The target was the N-terminal region of the essential protein Yae1 from Candidatus Kentron sp. MB, possibly a single domain of the full protein. Its site was a largely helical surface toward the end of the sequence shown, where nonpolar side chains lay among glycines and charged residues.

Target sequence: MDGHMDGKKEGMEEGIKKGFEKGIEKGIEKGIEKGIEKGIEKGKEEGIILTAKLMKQAGEPVEKIAAYTQLTPEEIERLV

The starting design was a 94-residue minibinder: SKKLKKLKQKKKLKEIKKKAKKIAAGLGNPIFEQVVKALVGTIQDPTPNAVNLLKLIIKEMEKEAEKVDKDVRKKAEKKLKKLKKEVKELKKLI

Structure prediction before any mutation:
């Protein structure tokens, strides 16, 4: 009787340990994916801002800058 | 002769735009490469504003080149020096 209970307990403990380890691995994987996604999005935003800044500095009309960058005229006005 | 001068200006502009995109691609930053492609894409005619924008693009490529490995930076700076001269030549044709 104790052998059956010990074997079932070991099987359940192994299953819980494997489930916990798999959950940690998935959490790390998902965290890496979200970090890459966030970095790409921030880079795209910085690229849009740089494009608008250079167009503005070159003397491009605000309407053209807004059309190319999808920034509002107010946002373009605030760019240094 | 007026038609020939305008054709020469457009040919020079097309070559400058192509070289700018190629230099940007060689710097290893895909976001910055797309910025340069977008900026040169706004330039259709060889105007004083186009020359000003090209000068600004070259300045930004010089800044970006400072972020890369020394060997890549040296090659990019050499190409950017030549590109600066070509922009000056375009300005004189306008």
């Amino acid at each position: 009787m104790d052998g059956h209970m010990d074997g079932k307990k070991e099987g359940m403990e192994e299953g819980i340990k494997k489930g916990f380890e798999k959950g940690i691995e998935k959490g790390i994987e998902k965290g890496i994916e979200k970090g890459i996604e966030k970095g790409i999005e921030k880079g795209k935003e910085e690229g849009i801002i740089l494009t608008a800044k250079l167009m503005k500095q070159a003397g491009e009309p605000v309407e053209k800058i807004a059309a190319y960058t999808q920034l509002t005229p107010e946002e373009i006005e605030r760019l240094v | 002769s007026k038609k020939l001068k305008k054709l020469k200006q457009k040919k020079k502009l097309k070559e400058i735009k192509k070289k700018a995109k190629k230099i940007a691609a060689g710097l290893g930053n895909p976001i910055f490469e797309q910025v340069v492609k977008a900026l040169v894409g706004t330039i259709q005619d060889p105007t004083p504003n186009a020359v000003n924008l090209l000068k600004l693009i070259i300045k930004e490529m010089e800044k970006e080149a400072e972020k890369v490995d020394k060997d890549v930076r040296k090659k990019a700076e050499k190409k950017l020096k030549k590109l600066k001269k070509e922009v000056k030549e375009l300005k004189k044709l306008i």

All structures and binding outcomes described here were computational predictions, and none was measured.

At the outset, the binder's second helix laid Ile31, Val35, Leu39 and Thr42 along the target, from Gly43 to Tyr68. Its third helix placed Leu53, Leu56 and Glu60 around the target's Leu54. Each round altered the current lead, initially this starting design, and was judged against it. All mutations were in the binder.

The first round combined Leu39 to Ala with Thr42 to Val, and the variant scored below the lead. Leu39 had rested against the target's Thr51 and Leu54, while Thr42 had met its Met55 and Tyr68 and formed a backbone hydrogen bond to its Lys64. The variant could not be placed reliably on the target. Alanine removed nonpolar bulk and valine removed a hydroxyl, but their effects could not be separated.

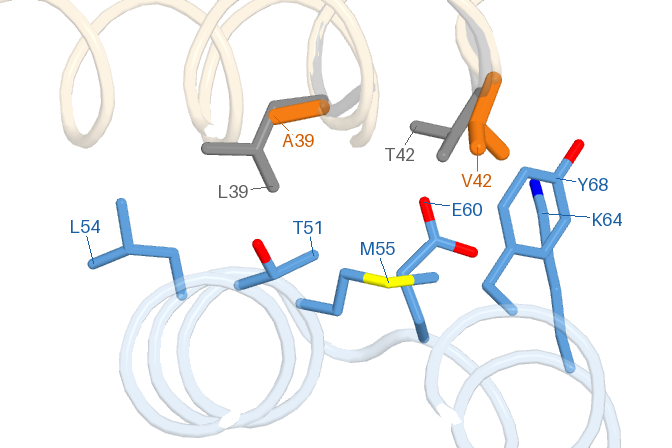
Leu39 to Ala and Thr42 to Val are overlaid on the earlier pose, with old side chains in gray, new ones in orange, and target residues including Thr51, Leu54 and Tyr68 in blue. In every panel, a dashed line is a polar contact in that particular model; a bond that most other predictions lack is treated as absent in the text.

With Leu56 to Phe in round two, computed binding went down. In the third helix, the leucine had nestled against the target's Leu54, Gln57 and Ala58, whereas the variant had no dependable binding arrangement. Phenylalanine is also hydrophobic, so its larger, rigid ring may have been the difficulty.

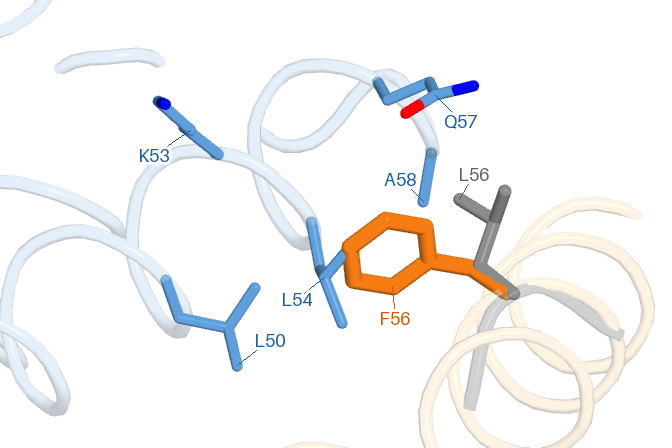
Leu56 to Phe is overlaid on the earlier pose beside target Leu54, Gln57 and Ala58.

Round three tried Leu56 to Ser, a predicted loss. The model no longer settled on a complex. A short polar side chain probably could not cover the target's Leu54 and Ala58 as leucine had, suggesting that this position needed both nonpolar surface and a suitable size.

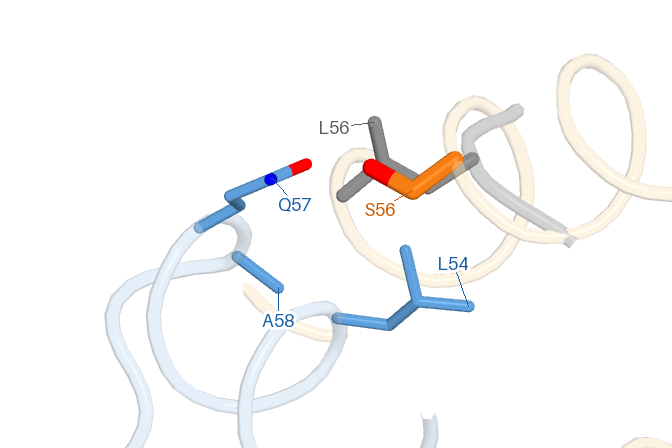
Leu56 to Ser is shown with target Leu54, Gln57 and Ala58.

Thr42 to Val returned in round four, alongside Asn49 to Phe, and the pair ranked lower than the lead. Asn49, in the third helix, had only grazed the target's Ala58 and Gly59. The new contacts were uncertain, and either the ring at 49 or the lost hydroxyl at 42 could have been responsible.

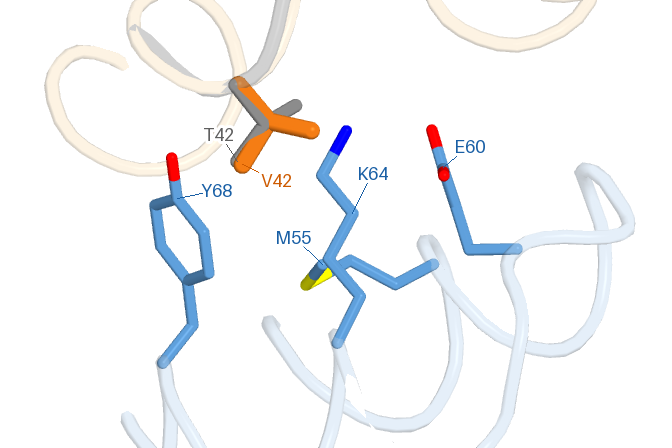
Thr42 to Val is overlaid on the earlier pose near target Met55, Lys64 and Tyr68.

In round five, Gln44 to Glu left computed binding about level. This loop position made no lasting contact with the target as either residue, which may explain why the added negative charge mattered little. The lead was kept.

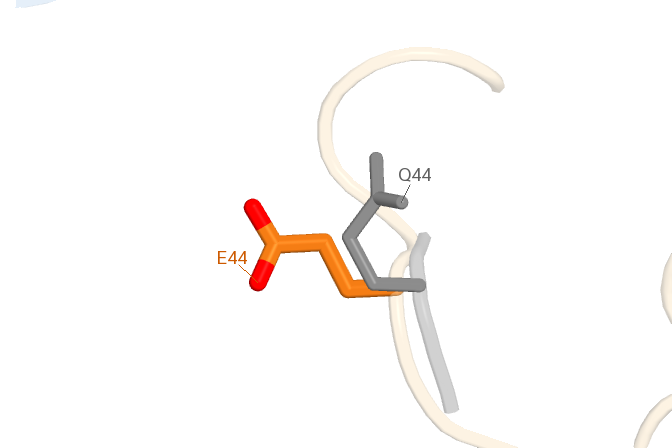
Gln44 to Glu is shown, with no target residue near enough to draw.

Leu53 to Arg, in round six, scored below the lead. The leucine had reached from the third helix to the target's Leu54 and Ala58, and with arginine the placement became unreliable. A long, charged side chain was presumably costly to bury against these nonpolar partners.

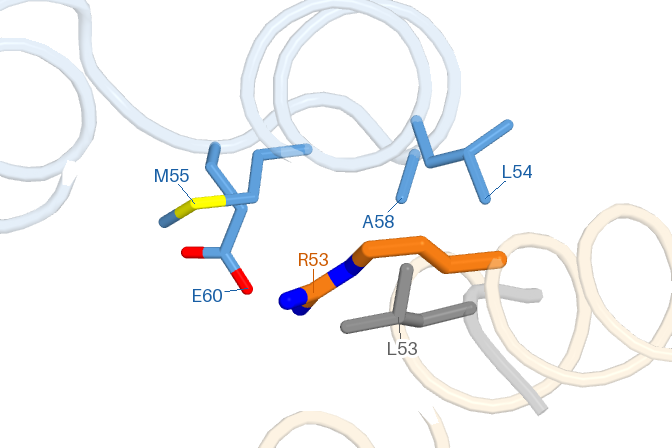
Leu53 to Arg is overlaid on the earlier pose beside target Leu54, Met55 and Ala58.

Round seven paired Gly41 to Asn with Leu56 to Met and brought a predicted loss. Gly41, in the second helix, had just brushed the target's Tyr68. Asparagine added a side chain there, while methionine replaced branched leucine with a more flexible chain. No trustworthy complex emerged, and neither mutation could be blamed individually.

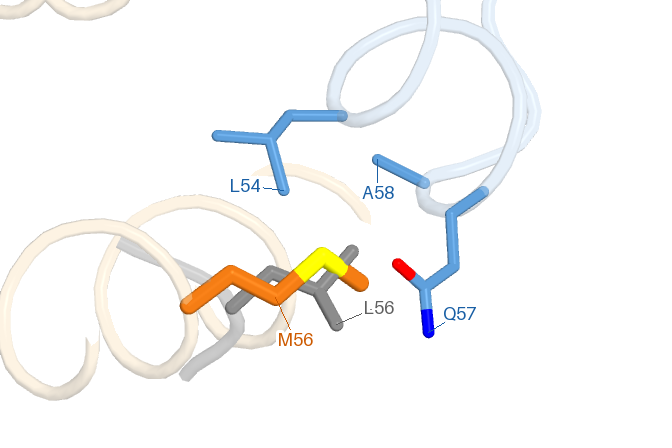
Leu56 to Met is shown with target Leu54, Gln57 and Ala58.

In round eight, Thr42 to Ala together with Asn49 to Val scored far above the lead. Ala42 gave up threonine's contact with the target's Met55, but kept the packing on Tyr68 and the hydrogen bond to Lys64, which used the backbone and so needed no hydroxyl. Val49 sat against the target's Ala58, Gly59 and Glu60, where asparagine had made only glancing contact. The binder's Gly41 also gained a backbone hydrogen bond to the target's Tyr68.

A smaller residue at 42 may have let the helix settle closer, and a compact nonpolar one at 49 may have fitted the target's loop better. Neither was tested alone, so the credit belonged to the pair. Both were carried forward in the new lead.

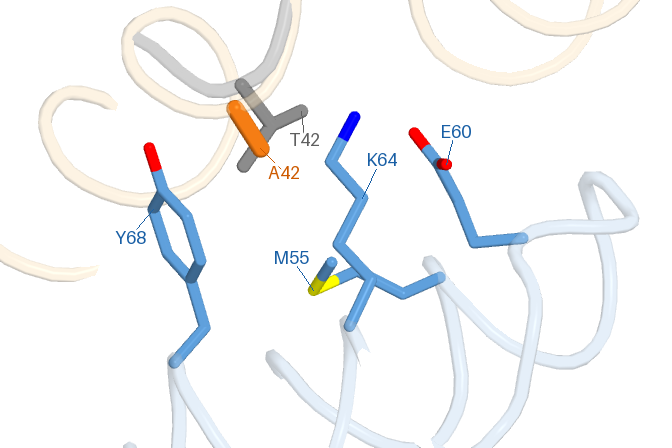
Thr42 to Ala is shown with target Met55, Glu60, Lys64 and Tyr68.

Asp45 to Glu, in round nine, ranked about even with this lead and was not adopted. The mutation lengthened a loop side chain while preserving its charge, and neither version consistently reached the target.

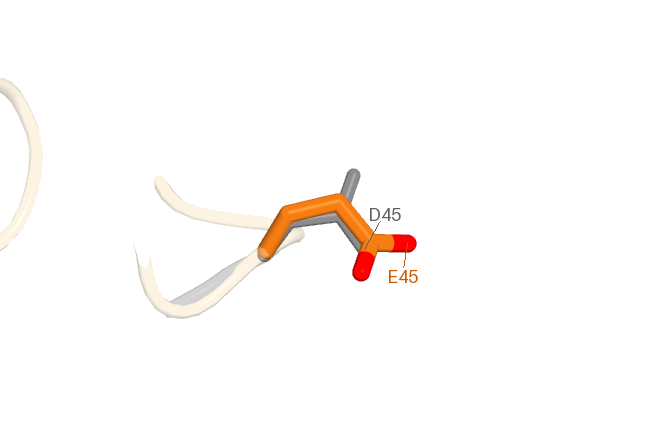
Asp45 to Glu is shown without target residues, as none lies close by.

Round ten changed Leu90 to Phe, and computed binding went down sharply. Neither residue held a contact with the target from this position in the fourth helix, so the contacts did not explain the result. The ring might have disturbed the binder's own packing.

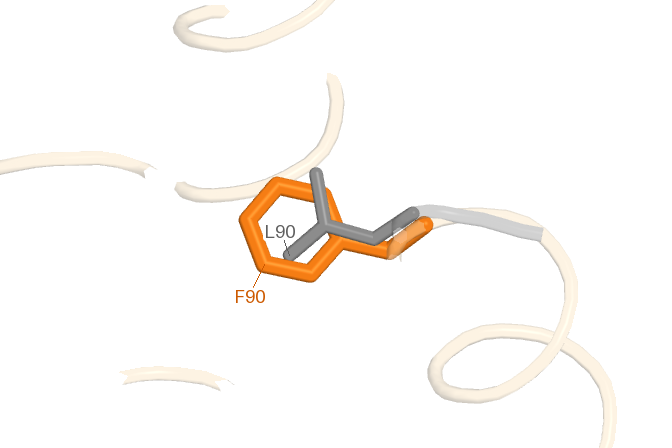
Leu90 to Phe is shown, with the target too distant to appear.

Glu60 to Gln and Ile94 to Val, combined in round eleven, produced a large predicted loss. The binder's Glu60 had lain against the target's Leu50 and Leu54, probably through the nonpolar part of its side chain, while Ile94, at the chain's end, had no stable target contact. The variant's position was unresolved. Removing the charge at 60 was the change nearer the interface, but the round did not isolate it.

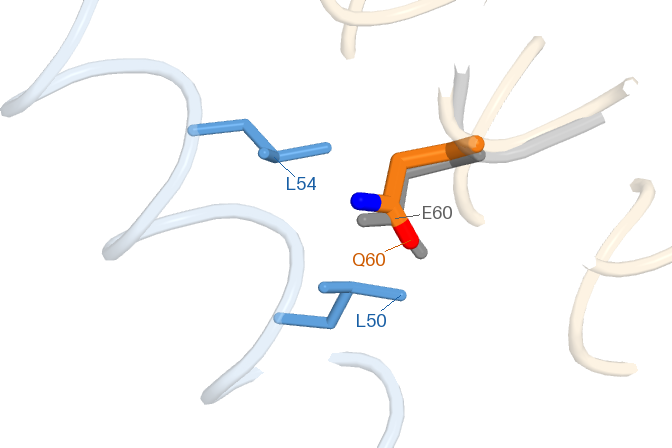
The binder's Glu60 to Gln mutation is shown with target Leu50 and Leu54.

In round twelve, Leu39 to Glu ranked far lower than the lead. Leucine's packing against the target's Thr51 and Leu54 gave way to an uncertain arrangement. Burying a carboxylate in this mostly nonpolar patch would likely strip it of water with little compensation.

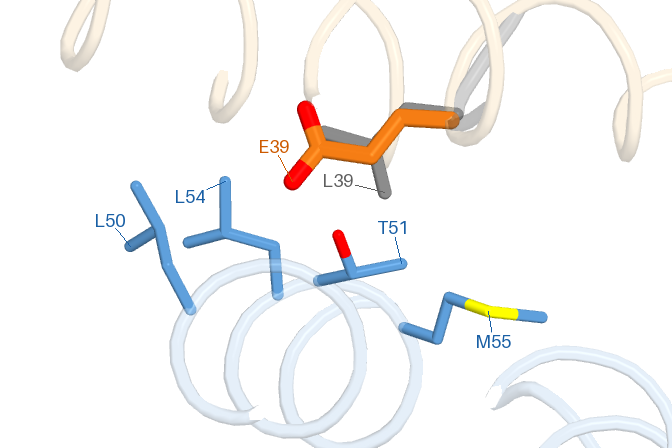
Leu39 to Glu is overlaid on the earlier pose near target Thr51, Leu54 and Met55.

Computed binding was essentially unchanged by Phe32 to Ser in round thirteen, and the lead stood. From the second helix, the ring had only skimmed the target's Leu50, and serine made no persistent contact. Despite its size, the phenylalanine apparently contributed little.

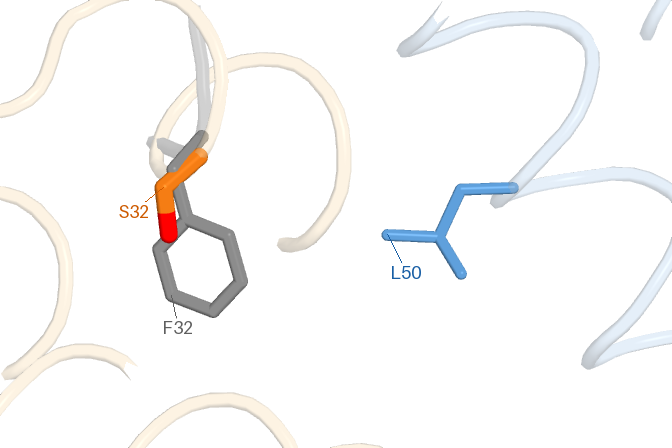
Phe32 to Ser is shown with target Leu50.

Round fourteen tested Leu39 to Phe, which scored far below the lead and left no convincing complex. Unlike glutamate, phenylalanine preserved the hydrophobic character facing the target's Thr51 and Leu54. Taken together, the two results suggested that shape mattered here as well as polarity.

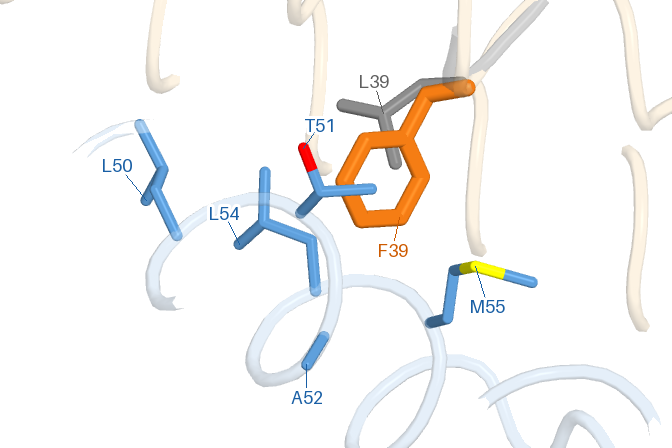
Leu39 to Phe is overlaid on the earlier pose among target Leu50, Thr51, Leu54 and Met55.

A large predicted loss followed Val35 to Ser in round fifteen. Valine had fitted against the target's Gly47 and Leu50, whereas the serine variant could not be positioned with confidence. Glycine leaves a shallow hollow on a helix, which valine's methyl groups probably filled better than a small polar side chain could.

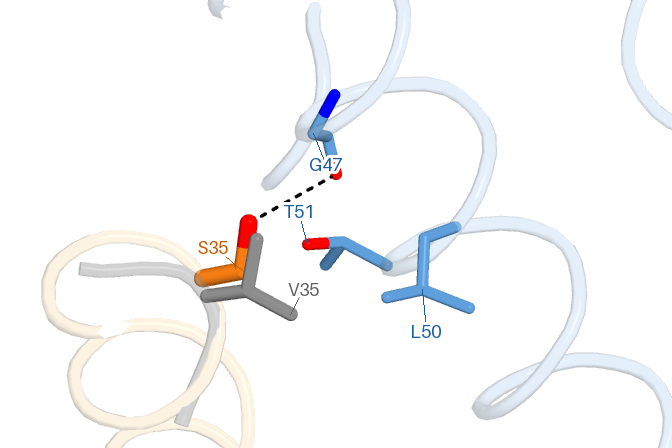
Val35 to Ser is shown with target Gly47, Leu50 and Thr51.

With Ala38 to Thr in round sixteen, computed binding went up markedly. In the second helix, alanine had scarcely reached the target's Thr51 and Tyr68, but threonine packed against both. The binder's neighboring Leu39 gained contact with the target's Met55, although Gly41 lost its hydrogen bond to the target's Tyr68. The modest extra bulk seemed to fill a gap, outweighing the lost bond. Thr38 joined Ala42 and Val49 in the current lead.

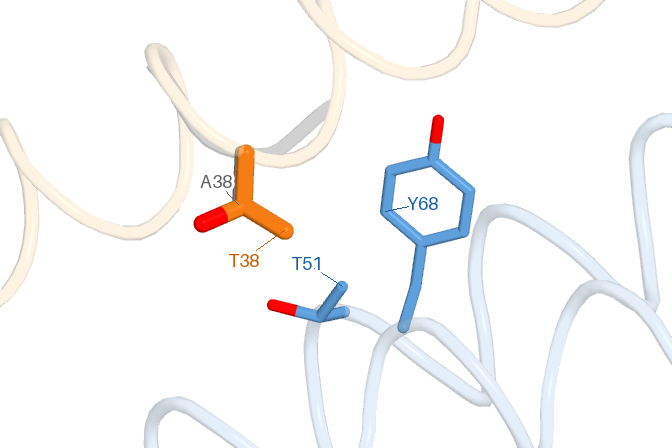
Ala38 to Thr is shown with target Thr51 and Tyr68.

Asn52 to Phe, in round seventeen, ranked far lower. The asparagine had leaned on the target's Ala58 from the third helix, and the variant had no well-defined placement. There was perhaps too little room for a ring at this close approach.

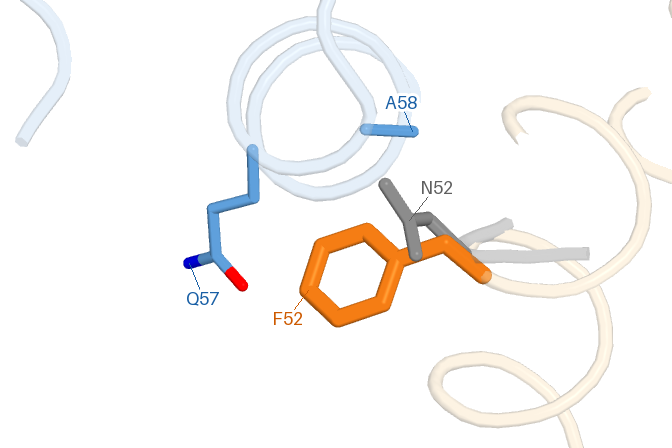
Asn52 to Phe is shown with target Gln57 and Ala58.

In round eighteen, Val49 to Phe scored far below the lead. Valine's fit against the target's Ala58, Gly59 and Glu60 was replaced by an unreliable model, plausibly through crowding. This single mutation suggested that Phe49 could also have contributed to the predicted loss in round four.

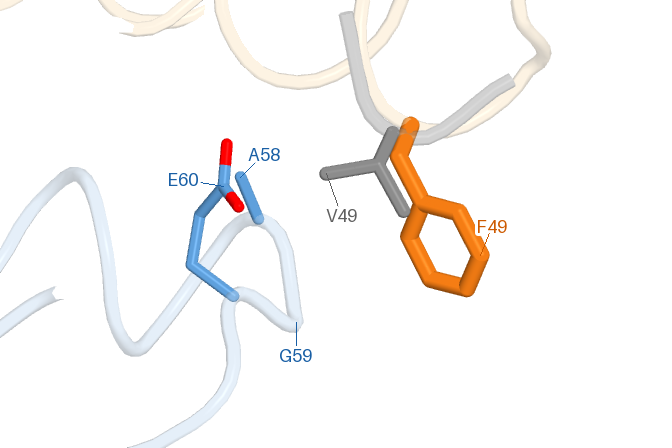
Val49 to Phe is shown with target Ala58, Gly59 and Glu60.

The best design overall was that of round sixteen, carrying Ala38 to Thr, Thr42 to Ala and Asn49 to Val. It ranked far higher than the start, and its interface was predicted with confidence.

Final sequence: SKKLKKLKQKKKLKEIKKKAKKIAAGLGNPIFEQVVKTLVGAIQDPTPVAVNLLKLIIKEMEKEAEKVDKDVRKKAEKKLKKLKKEVKELKKLI

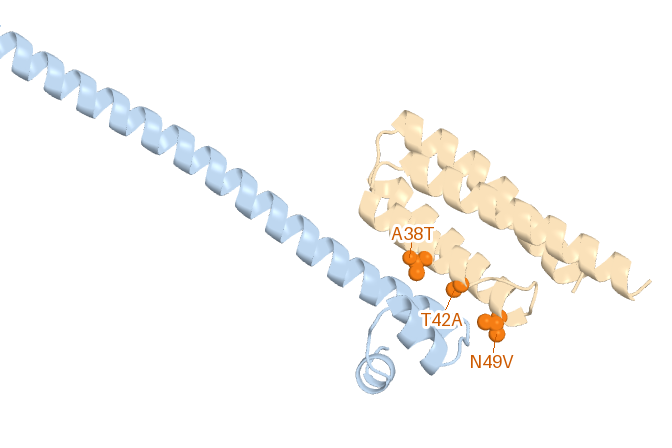
The whole final complex is shown with the target in pale blue, the binder in pale orange and the mutated side chains as orange spheres.

Against this target, the predictions favored two binder helices bearing closely fitted, mostly small or medium aliphatic side chains. On the second helix, Val35 covered the target's Gly47 and Leu50, and Leu39 its Thr51, Leu54 and Met55, while Ile31, never varied, met its Gly43. Threonine at 38 bridged the target's Thr51 and Tyr68. Alanine at 42, favored jointly with valine at 49, retained the backbone bond to the target's Lys64.

On the third helix, the predictions favored compact Val49 and Asn52 near the target's Ala58, and leucines at 53 and 56 across its Leu54 and Ala58. The binder's Glu60 was best retained, though the evidence came from a double mutation. Binder positions 32, 44 and 45 tolerated the substitutions tried. The changes to avoid were phenylalanine at 39, 49, 52 or 56, or even away from the interface at 90, a buried charge at 39 or 53, and serine in place of the nonpolar side chains at 35 or 56.